Changes to an antibody Fv against a heavy-metal-associated domain

The target is a heavy-metal-associated domain-containing protein from Chitinophagaceae: MKQYTFIINGMGGDHCVNVIKTILSKQQGVTIHEVEQGKATISIDESLNSNENVIAAIEKMGYKVVR

The starting Fv, numbered sequentially along each chain: VH: QVQLPESGPRLVKPSETLSLTCSVSGEVSISDIAGWTWIRQHPGKGLEWIGNINRSGTTYYSPSLKTRLTISIDTSKNQFYLRLNSATAADTAVYYCARGPLDYGPEDPKYFGMAVWGQGTTVTVSS VL: DIVMTQSPLSLPVTPGEPASISCRSSQSYDDPNEIIYLDWYLQKPGQSPQLLIYLLSLRDSGVPDRFSGSGSGTYFTLKISRVEAEDVGVYYCMQGKDRIITFGQGTKVEIK

The predicted pose of the binder on its target:
């Protein structure tokens, strides 16, 4: 398990927080620690998923993860 | 709370254009919402989606109405519009406007729930 | 277009008892990397529809926790753990895959 903090542009408020939580909950091998406006902290089991896949899932919905 | 009054002619003759306006009132600017939706409900029937317009101005239309349909937005008037050309009796319905949550989000979101609905306006298409 | 088929179309209920409404889609939502754009709306008698559940299982602000949504594949369910008199009306499921929205035909819930 490796921990990541994503800075996410395009999160306007509480609805976006709930959307991000929902995206992350669909990702295999992801444990959500915190999601707040503009930021998500998660752990990824790298045998099941990758940070690149998780970022792609977030960006598919129109958000931008700062790299 | 934001209100979404629908307005426009309540009687439309066949072959004419059905035109409706949704006004965004209260302390909310139209640019603070991710997107906007038109829905209709035929007499005694369920809900039918007409189309969406996102904050970016991008539109998505019901395939069955697409060839007759225009949805547009005027940010300076805080309004968005429905035009449905070549009206027939089959277009008789209650027309609702709706909006996403008070959460600006991305400019072209893939999804938003219809968090707030107008009261609806009945349009009758008849000679 | 994805067709959403609700069952039952009419649901008489007794206050205090559970109720369940199903919605079946003509296409499967089996992509594990994609969220499910499925909402539930309630239209109380004489009112505009109101959002209850969005994104399959999230309650909108102010919606009581007796309402819950779930499902996968082609089968989706709205449950009311204990029906109250104020819950009467027509319930619609809605899907938004590929930016095309379709509603189920509605389920009328009424006190028997």
């Amino acid at each position: 398990m490796k921990q990541y903090t994503f800075i996410i542009n395009g999160m306007g408020g509480d609805h976006c927080v709930n959307v991000i939580k929902t995206i992350l909950s669909k990702q295999q091998g992801v444990t959500i620690h915190e999601v707040e406006q503009g930021k998500a902290t998660i752990s990824i089991d790298e045998s099941l998923n990758s940070n690149e896949n998780v970022i792609a899932a977030i960006e598919k919905m129109g958000y931008k993860v700062v790299r | 709370q934001v209100q979404l009054p629908e307005s426009g002619p309540r009687l439309v003759k066949p072959s004419e254009t059905l035109s409706l306006t949704c006004s965004v009132s209260g302390e909310v600017s139209i640019s603070d919402i991710a997107g906007w939706t038109w829905i209709r409900q035929h007499p005694g029937k369920g809900l039918e989606w007409i189309g969406n317009i996102n904050r970016s101005g991008t539109t998505y239309y019901s395939p069955s109405l697409k060839t007759r349909l225009t949805i547009s937005i005027d940010t300076s008037k805080n309004q968005f519009y429905l035009r449905l050309n070549s009206a027939t009796a089959a277009d008789t319905a209650v027309y609702y406007c709706a909006r996403g949550p008070l959460d600006y989000g991305p400019e072209d979101p893939k999804y938003f729930g219809m968090a707030v609905w107008g009261q609806g306006t009945t349009v009758t298409v008849s000679s | 277009d994805i067709v959403m088929t609700q069952s039952p179309l009419s649901l008489p209920v007794t206050p205090g008892e559970p109720a369940s409404i199903s919605c079946r889609s003509s296409q499967s939502y089996d992509d594990p990397n994609e969220i499910i754009y499925l909402d539930w709306y309630l239209q109380k008698p004489g009112q505009s529809p109101q959002l209850l559940i969005y994104l399959l299982s999230l309650r909108d602000s102010g919606v009581p926790d007796r309402f819950s949504g779930s499902g996968s594949g082609t089968y989706f369910t709205l449950k009311i753990s204990r029906v109250e008199a104020e819950d009467v009306g027509v319930y619609y499921c809605m899907q938004g895959k590929d930016r095309i929205i379709t509603f189920g035909q509605g389920t009328k819930v009424e006190i028997k």

All structures and effects on binding were computed, not measured.

The first design combined VH Tyr104Ser, VH Gly113Ala and VL Leu58Tyr. In CDR-H3, Tyr104 had no stable contact and Gly113 grazed target His15; in CDR-L2, Leu58 lay against target Asn18. The set was predicted to be beneficial and became the current lead. Tyr58 stayed on Asn18, joined by VL Leu55, while Ser104 and Ala113 only brushed the target, and VL Glu34 lost its salt bridge to target Lys60. Broader cover of Asn18 may have helped, though no change was isolated.

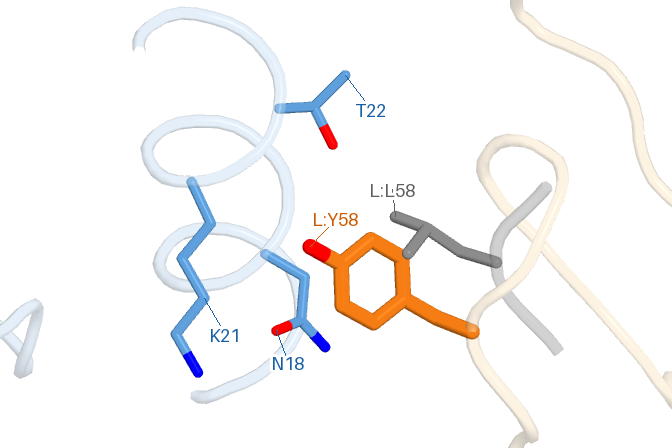
VL Leu58Tyr beside target Asn18, Lys21 and Thr22, with the old side chain gray, the new one orange and target residues blue. The close-ups each come from a single predicted structure, whose polar contacts are dashed; the discussion ignores those that don't recur across predictions.

Next came VL Asp31Trp, Tyr54Glu and Tyr58Glu. Asp31 skimmed target Lys26, framework Tyr54 rested on target His15 and hydrogen-bonded to Asn18, and Tyr58 also covered Asn18. This Fv was expected to bind far less avidly than the current lead. It could not be placed reliably on the target; perhaps carboxylates were poor substitutes for two rings covering the helix.

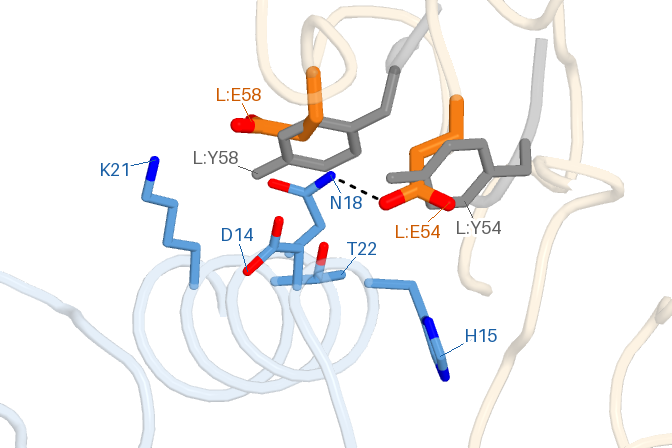
VL Tyr54Glu and Tyr58Glu with target Asp14, His15, Asn18, Lys21 and Thr22.

VH Asp103Asn and Ser104Tyr were tried with VL Tyr58Ala. Asp103 hydrogen-bonded to the backbone of target Gly12, Gly13, His15 and Cys16, Ser104 brushed Gly12, and Tyr58 covered Asn18. The computed verdict was an impaired binder. All three new residues made only glancing contacts. Backbone amides at the start of a helix favor a negative charge, which asparagine lacks, but losing the Tyr58 ring could also have mattered.

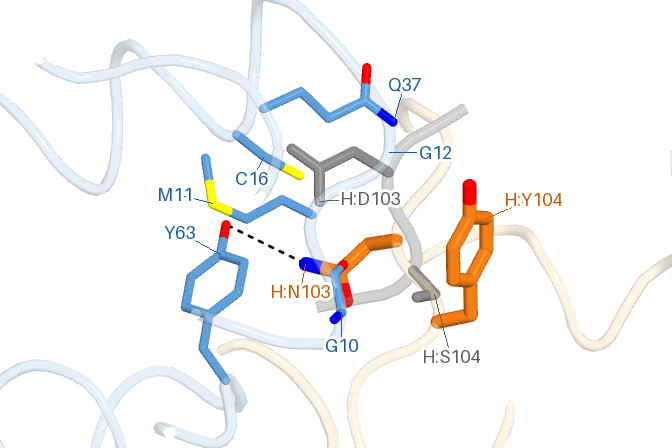
VH Asp103Asn and Ser104Tyr, the old binder overlaid on the new pose, with target Gly10, Met11, Gly12 and Cys16.

VH Asp103Gln and Ala113Asn replaced the same backbone-binding aspartate and an alanine that grazed target His15. The pair likely made a looser binder. Asn113 gained a hydrogen bond to His15, but Gln103 merely leaned on target Cys16, and VL Leu55 left Asn18. One new bond apparently could not repay the aspartate's network.

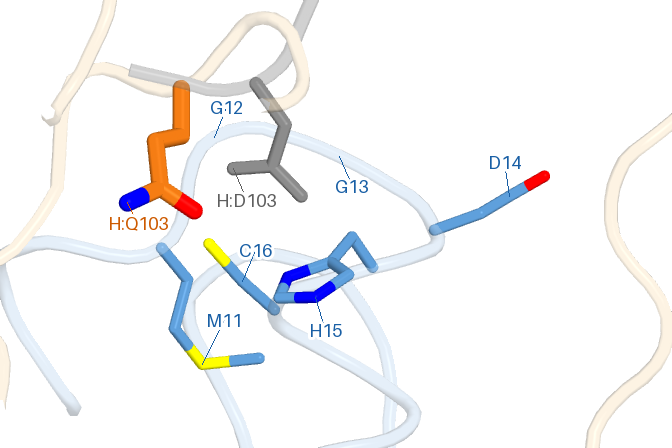
VH Asp103Gln beside target residues Met11 through Cys16.

VH Pro109Met and Lys110Tyr altered a proline without lasting contact and a lysine lying on target Met61. Predicted affinity increased, and this became the current lead. Met109 just reached target Tyr63 and Tyr110 held no stable contact, so new packing hardly explained it. Lys110 had been close to target Lys60 in the starting complex, and removing that repulsion may have helped.

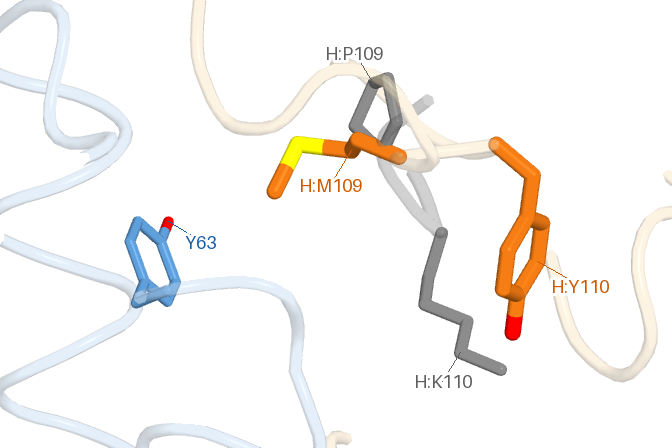
VH Lys110Tyr and Pro109Met, the old binder overlaid on the new pose, with target Tyr63.

The following design carried VH Gly105Ser, VH Asp108Phe and VL Ile35Met. Gly105 skimmed target Gly10, Gly12 and Cys16, Asp108 skimmed Gly62, and Ile35 in CDR-L1 nestled against target Thr22, Ile23 and Met61. The combination was modelled as strongly detrimental. Ser105 bonded to the backbone of Gly10 and Gly62, Phe108 found no partner, and Met35 traded Ile23 for Val19. VH Asp103 lost its bonds to Gly12 and Gly13, suggesting that the new loop contacts came at its expense.

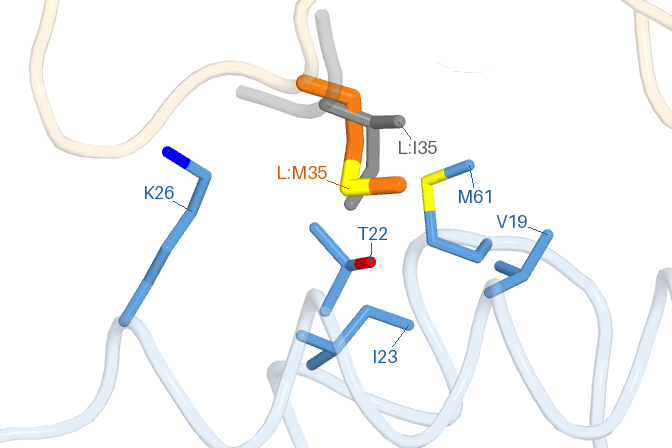
VL Ile35Met among target Val19, Thr22, Ile23, Lys26 and Met61.

VH Met109Pro restored the proline, alongside VL Tyr37Ile and Lys97Leu. Met109 had brushed target Tyr63, Tyr37 had brushed Met61, and Lys97 in CDR-L3 had no persistent contact. This Fv was predicted to bind more avidly than the current lead and replaced it. Pro109 grazed Met61, and neither new VL residue engaged the target. However, VH Tyr110 now lay on Met61 with a backbone-to-backbone hydrogen bond, and VH Tyr111 reached target Val19, although VH Asp103 gave up its Gly12 bond. The effect was probably indirect, through a better-seated CDR-H3.

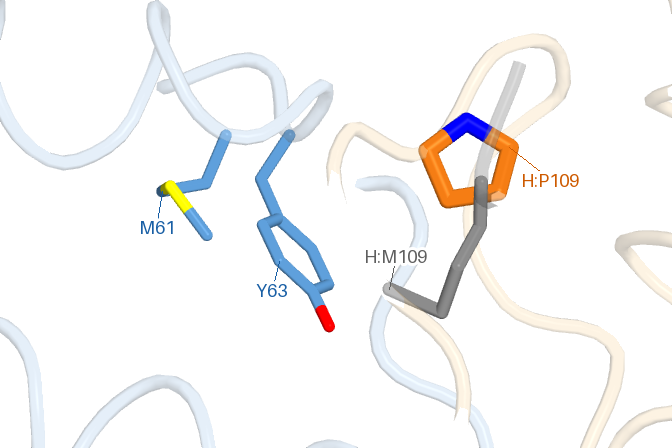
VH Met109Pro with target Met61 and Tyr63.

VH Asp103Glu, VH Tyr111Ser and VL Pro32Phe came next. Asp103 bonded to the backbone of target Gly13, His15 and Cys16, Tyr111 covered Val19, and Pro32 skimmed Lys26. The prediction was a severely impaired binder. Glu103 only grazed Gly12, Ser111 only grazed His15, and Phe32 found no partner. Glutamate kept the charge but was presumably too long for the site, and serine too small to cover Val19.

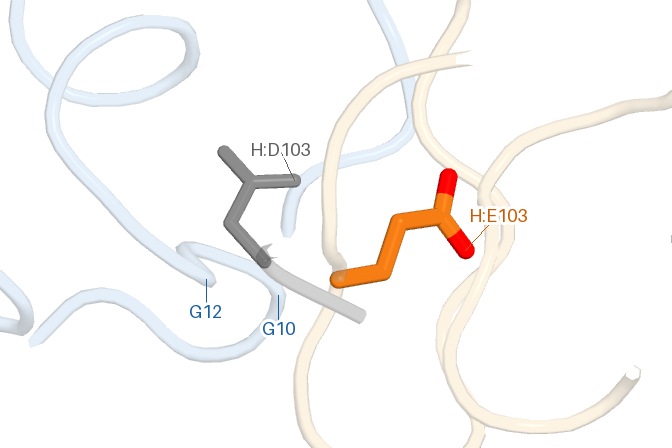
VH Asp103Glu, the old binder overlaid on the new pose, with target Gly10 and Gly12.

VH Gly100Val and Pro106Gly changed a glycine with no regular contact and a proline seated on target Gly62 and Tyr63. They likely made a much looser binder. The pose shifted, Val100 stayed off the target, Gly106 scarcely reached Gly62, and VH Asp103 lost Gly13. Despite new packing elsewhere, exchanging these conformationally distinctive residues may have spoiled the loop's shape.

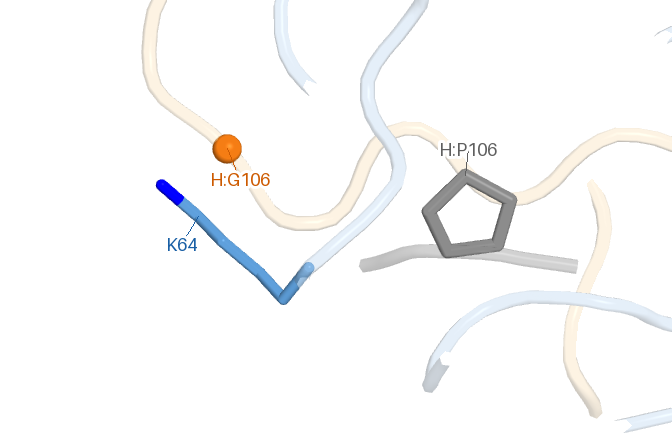
VH Pro106Gly, the old binder overlaid on the new pose, with target Lys64.

VH Tyr110Trp, VH Tyr111Pro and VL Leu55Ile addressed Tyr110, on target Met61, and the two residues on target Val19. Computed affinity fell sharply. Trp110 kept the backbone bond but not the packing, while Pro111 and Ile55 both still met Val19. VH Asp103 lost Gly12 and Gly13, possibly because a proline or bulkier ring distorted CDR-H3.

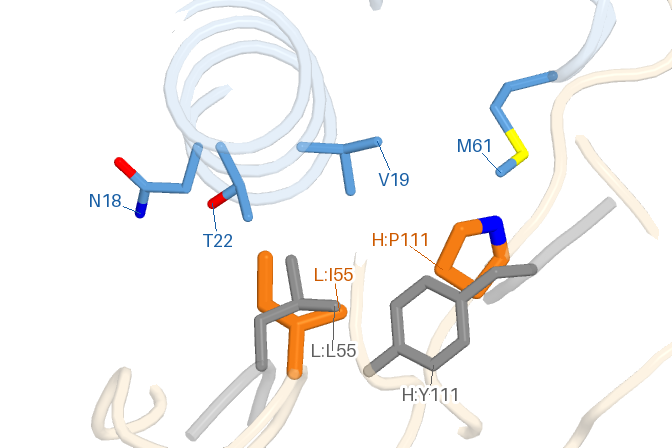
VL Leu55Ile and VH Tyr111Pro with target Asn18, Val19, Thr22 and Met61.

VH Tyr111Leu was combined with VL Tyr58Phe and Asp60Tyr. The tyrosines lay on target Val19 and Asn18, respectively, and Asp60 hydrogen-bonded to target His15. For binding, the set was predicted to be very harmful. Phe58 stayed on Asn18, but Leu111 and Tyr60 both disengaged, making the lost Val19 packing and His15 bond the likelier causes.

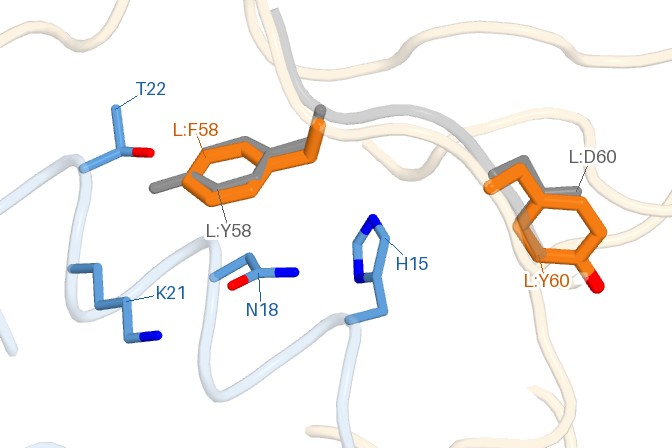
VL Tyr58Phe and Asp60Tyr with target His15, Asn18, Lys21 and Thr22.

Another design held VH Pro101Thr, VH Asp103Arg and VL Glu34Val. Pro101 rested on target His15, Asp103 held the Gly13 to Cys16 stretch, and Glu34 was again salt-bridged to target Lys60. It was expected to bind much less avidly than the current lead. Thr101 kept His15, but the pose moved, Arg103 ended up on Met61, and the salt bridge vanished. A long cation was probably ill suited to the aspartate's site.

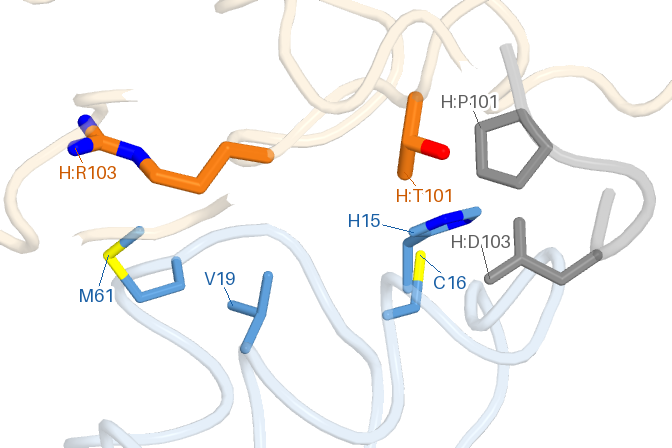
VH Asp103Arg and Pro101Thr, the old binder overlaid on the new pose, with target His15, Cys16, Val19 and Met61.

VH Asp103Glu returned with VH Tyr111Phe and VL Asp31Gly, replacing residues that respectively bound the target backbone, covered Val19 and brushed Lys26. The modelled verdict was a badly impaired binder. Gly31 bonded to Lys26 through its backbone, but Glu103 again lacked the aspartate's bonds and Phe111 left Val19. The VH Pro106 packing and VL Glu34 salt bridge also went, consistent with a poorly seated Fv.

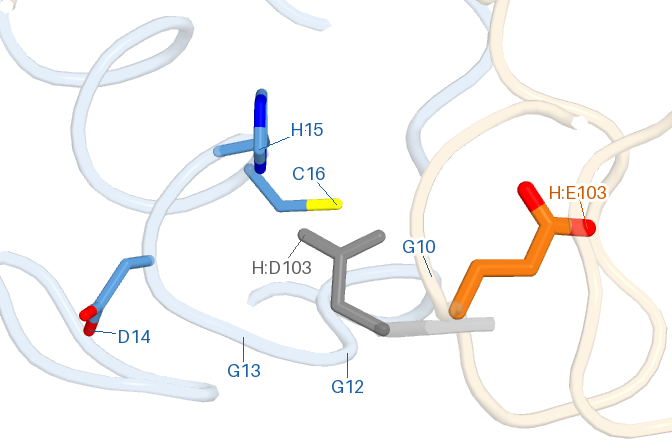
VH Asp103Glu beside target Gly10 and Gly12 through Cys16.

VH Pro101Val, VL Pro32Ile and VL Tyr58Phe changed residues lying on target His15, near Lys26 and on Asn18, respectively. The result was likely a far looser binder. Phe58 retained Asn18, whereas Val101 and Ile32 had no lasting contact, and VH Leu102 took over at His15. These modest differences did not explain so large a drop; the prolines may have braced their loops.

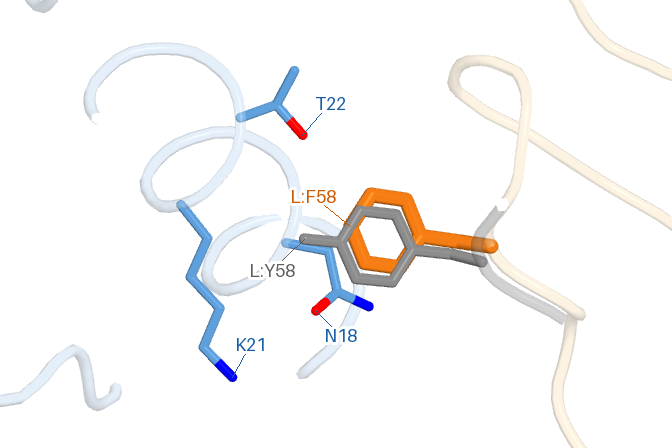
VL Tyr58Phe with target Asn18, Lys21 and Thr22.

VH Asp108Ser and Tyr110His were joined by VL Asp60Gln. Asp108 skimmed target Gly62, Tyr110 held Met61, and Asp60 bonded to His15. Predicted affinity decreased greatly. Gln60 kept its bond, and Ser108 and His110 added bonds to the backbone of target Gly62 and Lys60. But the pose shifted, pulling VH Pro101 off His15 and VH Asp103 off Gly12 and Gly13, which seemingly outweighed those gains.

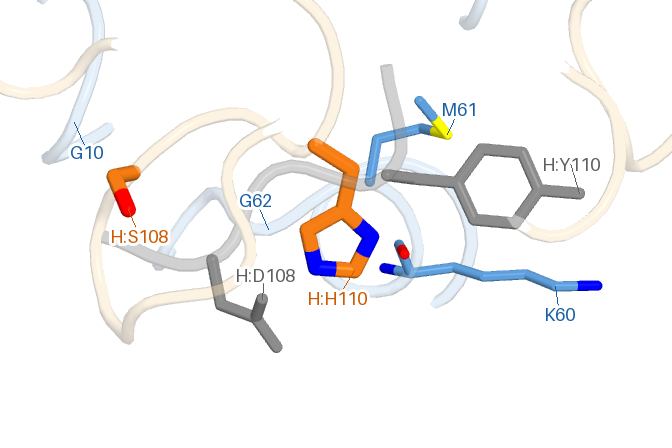
VH Tyr110His and Asp108Ser with target Gly10, Lys60, Met61 and Gly62.

VH Pro109Asn was tested with VL Asn33Gln and Tyr54Asn. Pro109 grazed target Met61, Asn33 grazed Gln27, and Tyr54 covered His15 and Asn18. The changes were computed to be highly detrimental. Gln33 bonded to target Asn53 and Ala57, but Asn54 scarcely reached the tyrosine's partners, and VH Tyr110 lost its backbone bond. The missing ring and a slacker CDR-H3 were both plausible causes.

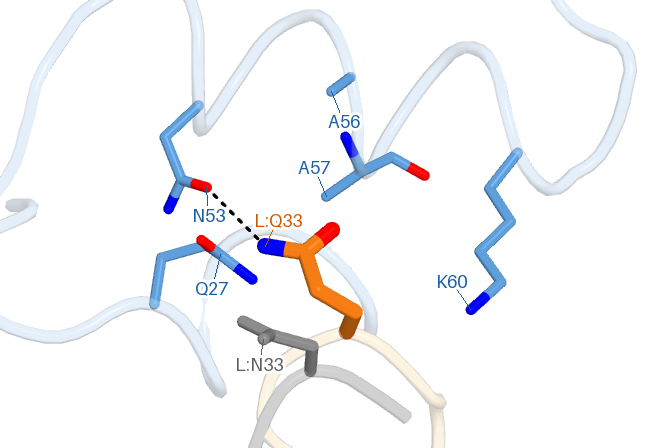
VL Asn33Gln with target Gln27, Asn53, Ala56, Ala57 and Lys60.

VH Gly105Ala and Tyr111Leu replaced the glycine skimming target Gly10, Gly12 and Cys16 and the tyrosine on Val19. This Fv was predicted to bind far less avidly than the current lead. Ala105 pressed on Gly10, Leu111 missed Val19, and VH Asp103 lost Gly12 and Gly13. As with serine, a side chain at 105 may have displaced the aspartate.

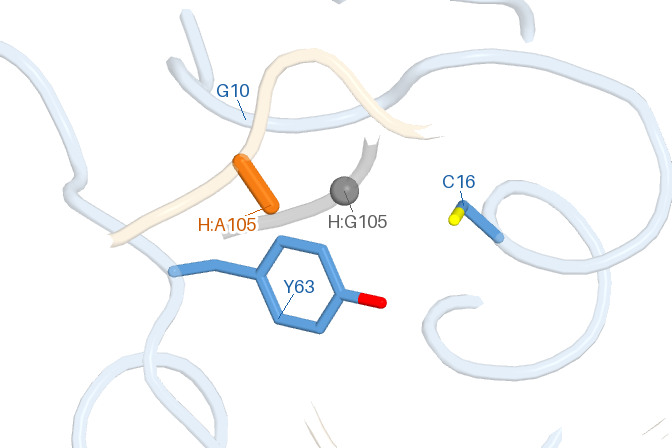
VH Gly105Ala with target Gly10, Cys16 and Tyr63.

The best design overall was therefore the seventh, carrying VH Tyr104Ser, Lys110Tyr and Gly113Ala with VL Tyr37Ile, Leu58Tyr and Lys97Leu. It was predicted to bind far better than the start, with a confidently modelled interface: VH: QVQLPESGPRLVKPSETLSLTCSVSGEVSISDIAGWTWIRQHPGKGLEWIGNINRSGTTYYSPSLKTRLTISIDTSKNQFYLRLNSATAADTAVYYCARGPLDSGPEDPYYFAMAVWGQGTTVTVSS VL: DIVMTQSPLSLPVTPGEPASISCRSSQSYDDPNEIIILDWYLQKPGQSPQLLIYLLSYRDSGVPDRFSGSGSGTYFTLKISRVEAEDVGVYYCMQGLDRIITFGQGTKVEIK

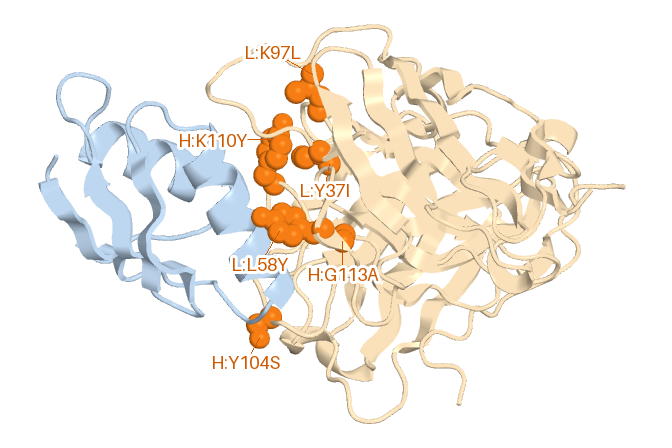
The whole final complex, target pale blue and binder pale orange, with side chains that differ from the start as orange spheres.

Although changes always came in groups, the predictions consistently favored a short carboxylate, VH Asp103, against the target backbone from Gly13 to Cys16, with glycine at VH 105 and prolines at VH 101 and 106 resting on target His15 and Gly62/Tyr63. They favored tyrosines at VH 110 and 111 over target Met61 and Val19, supported by aliphatic VL Ile35 and Leu55. Target His15 and Asn18 were best served by VL Tyr54, Tyr58 and Asp60, and target Lys60 by acidic VL Glu34 with no lysine at VH 110. They argued against altering the charge or length of Asp103, stripping these rings, or adding peripheral hydrogen bonds at the cost of the aspartate's seat.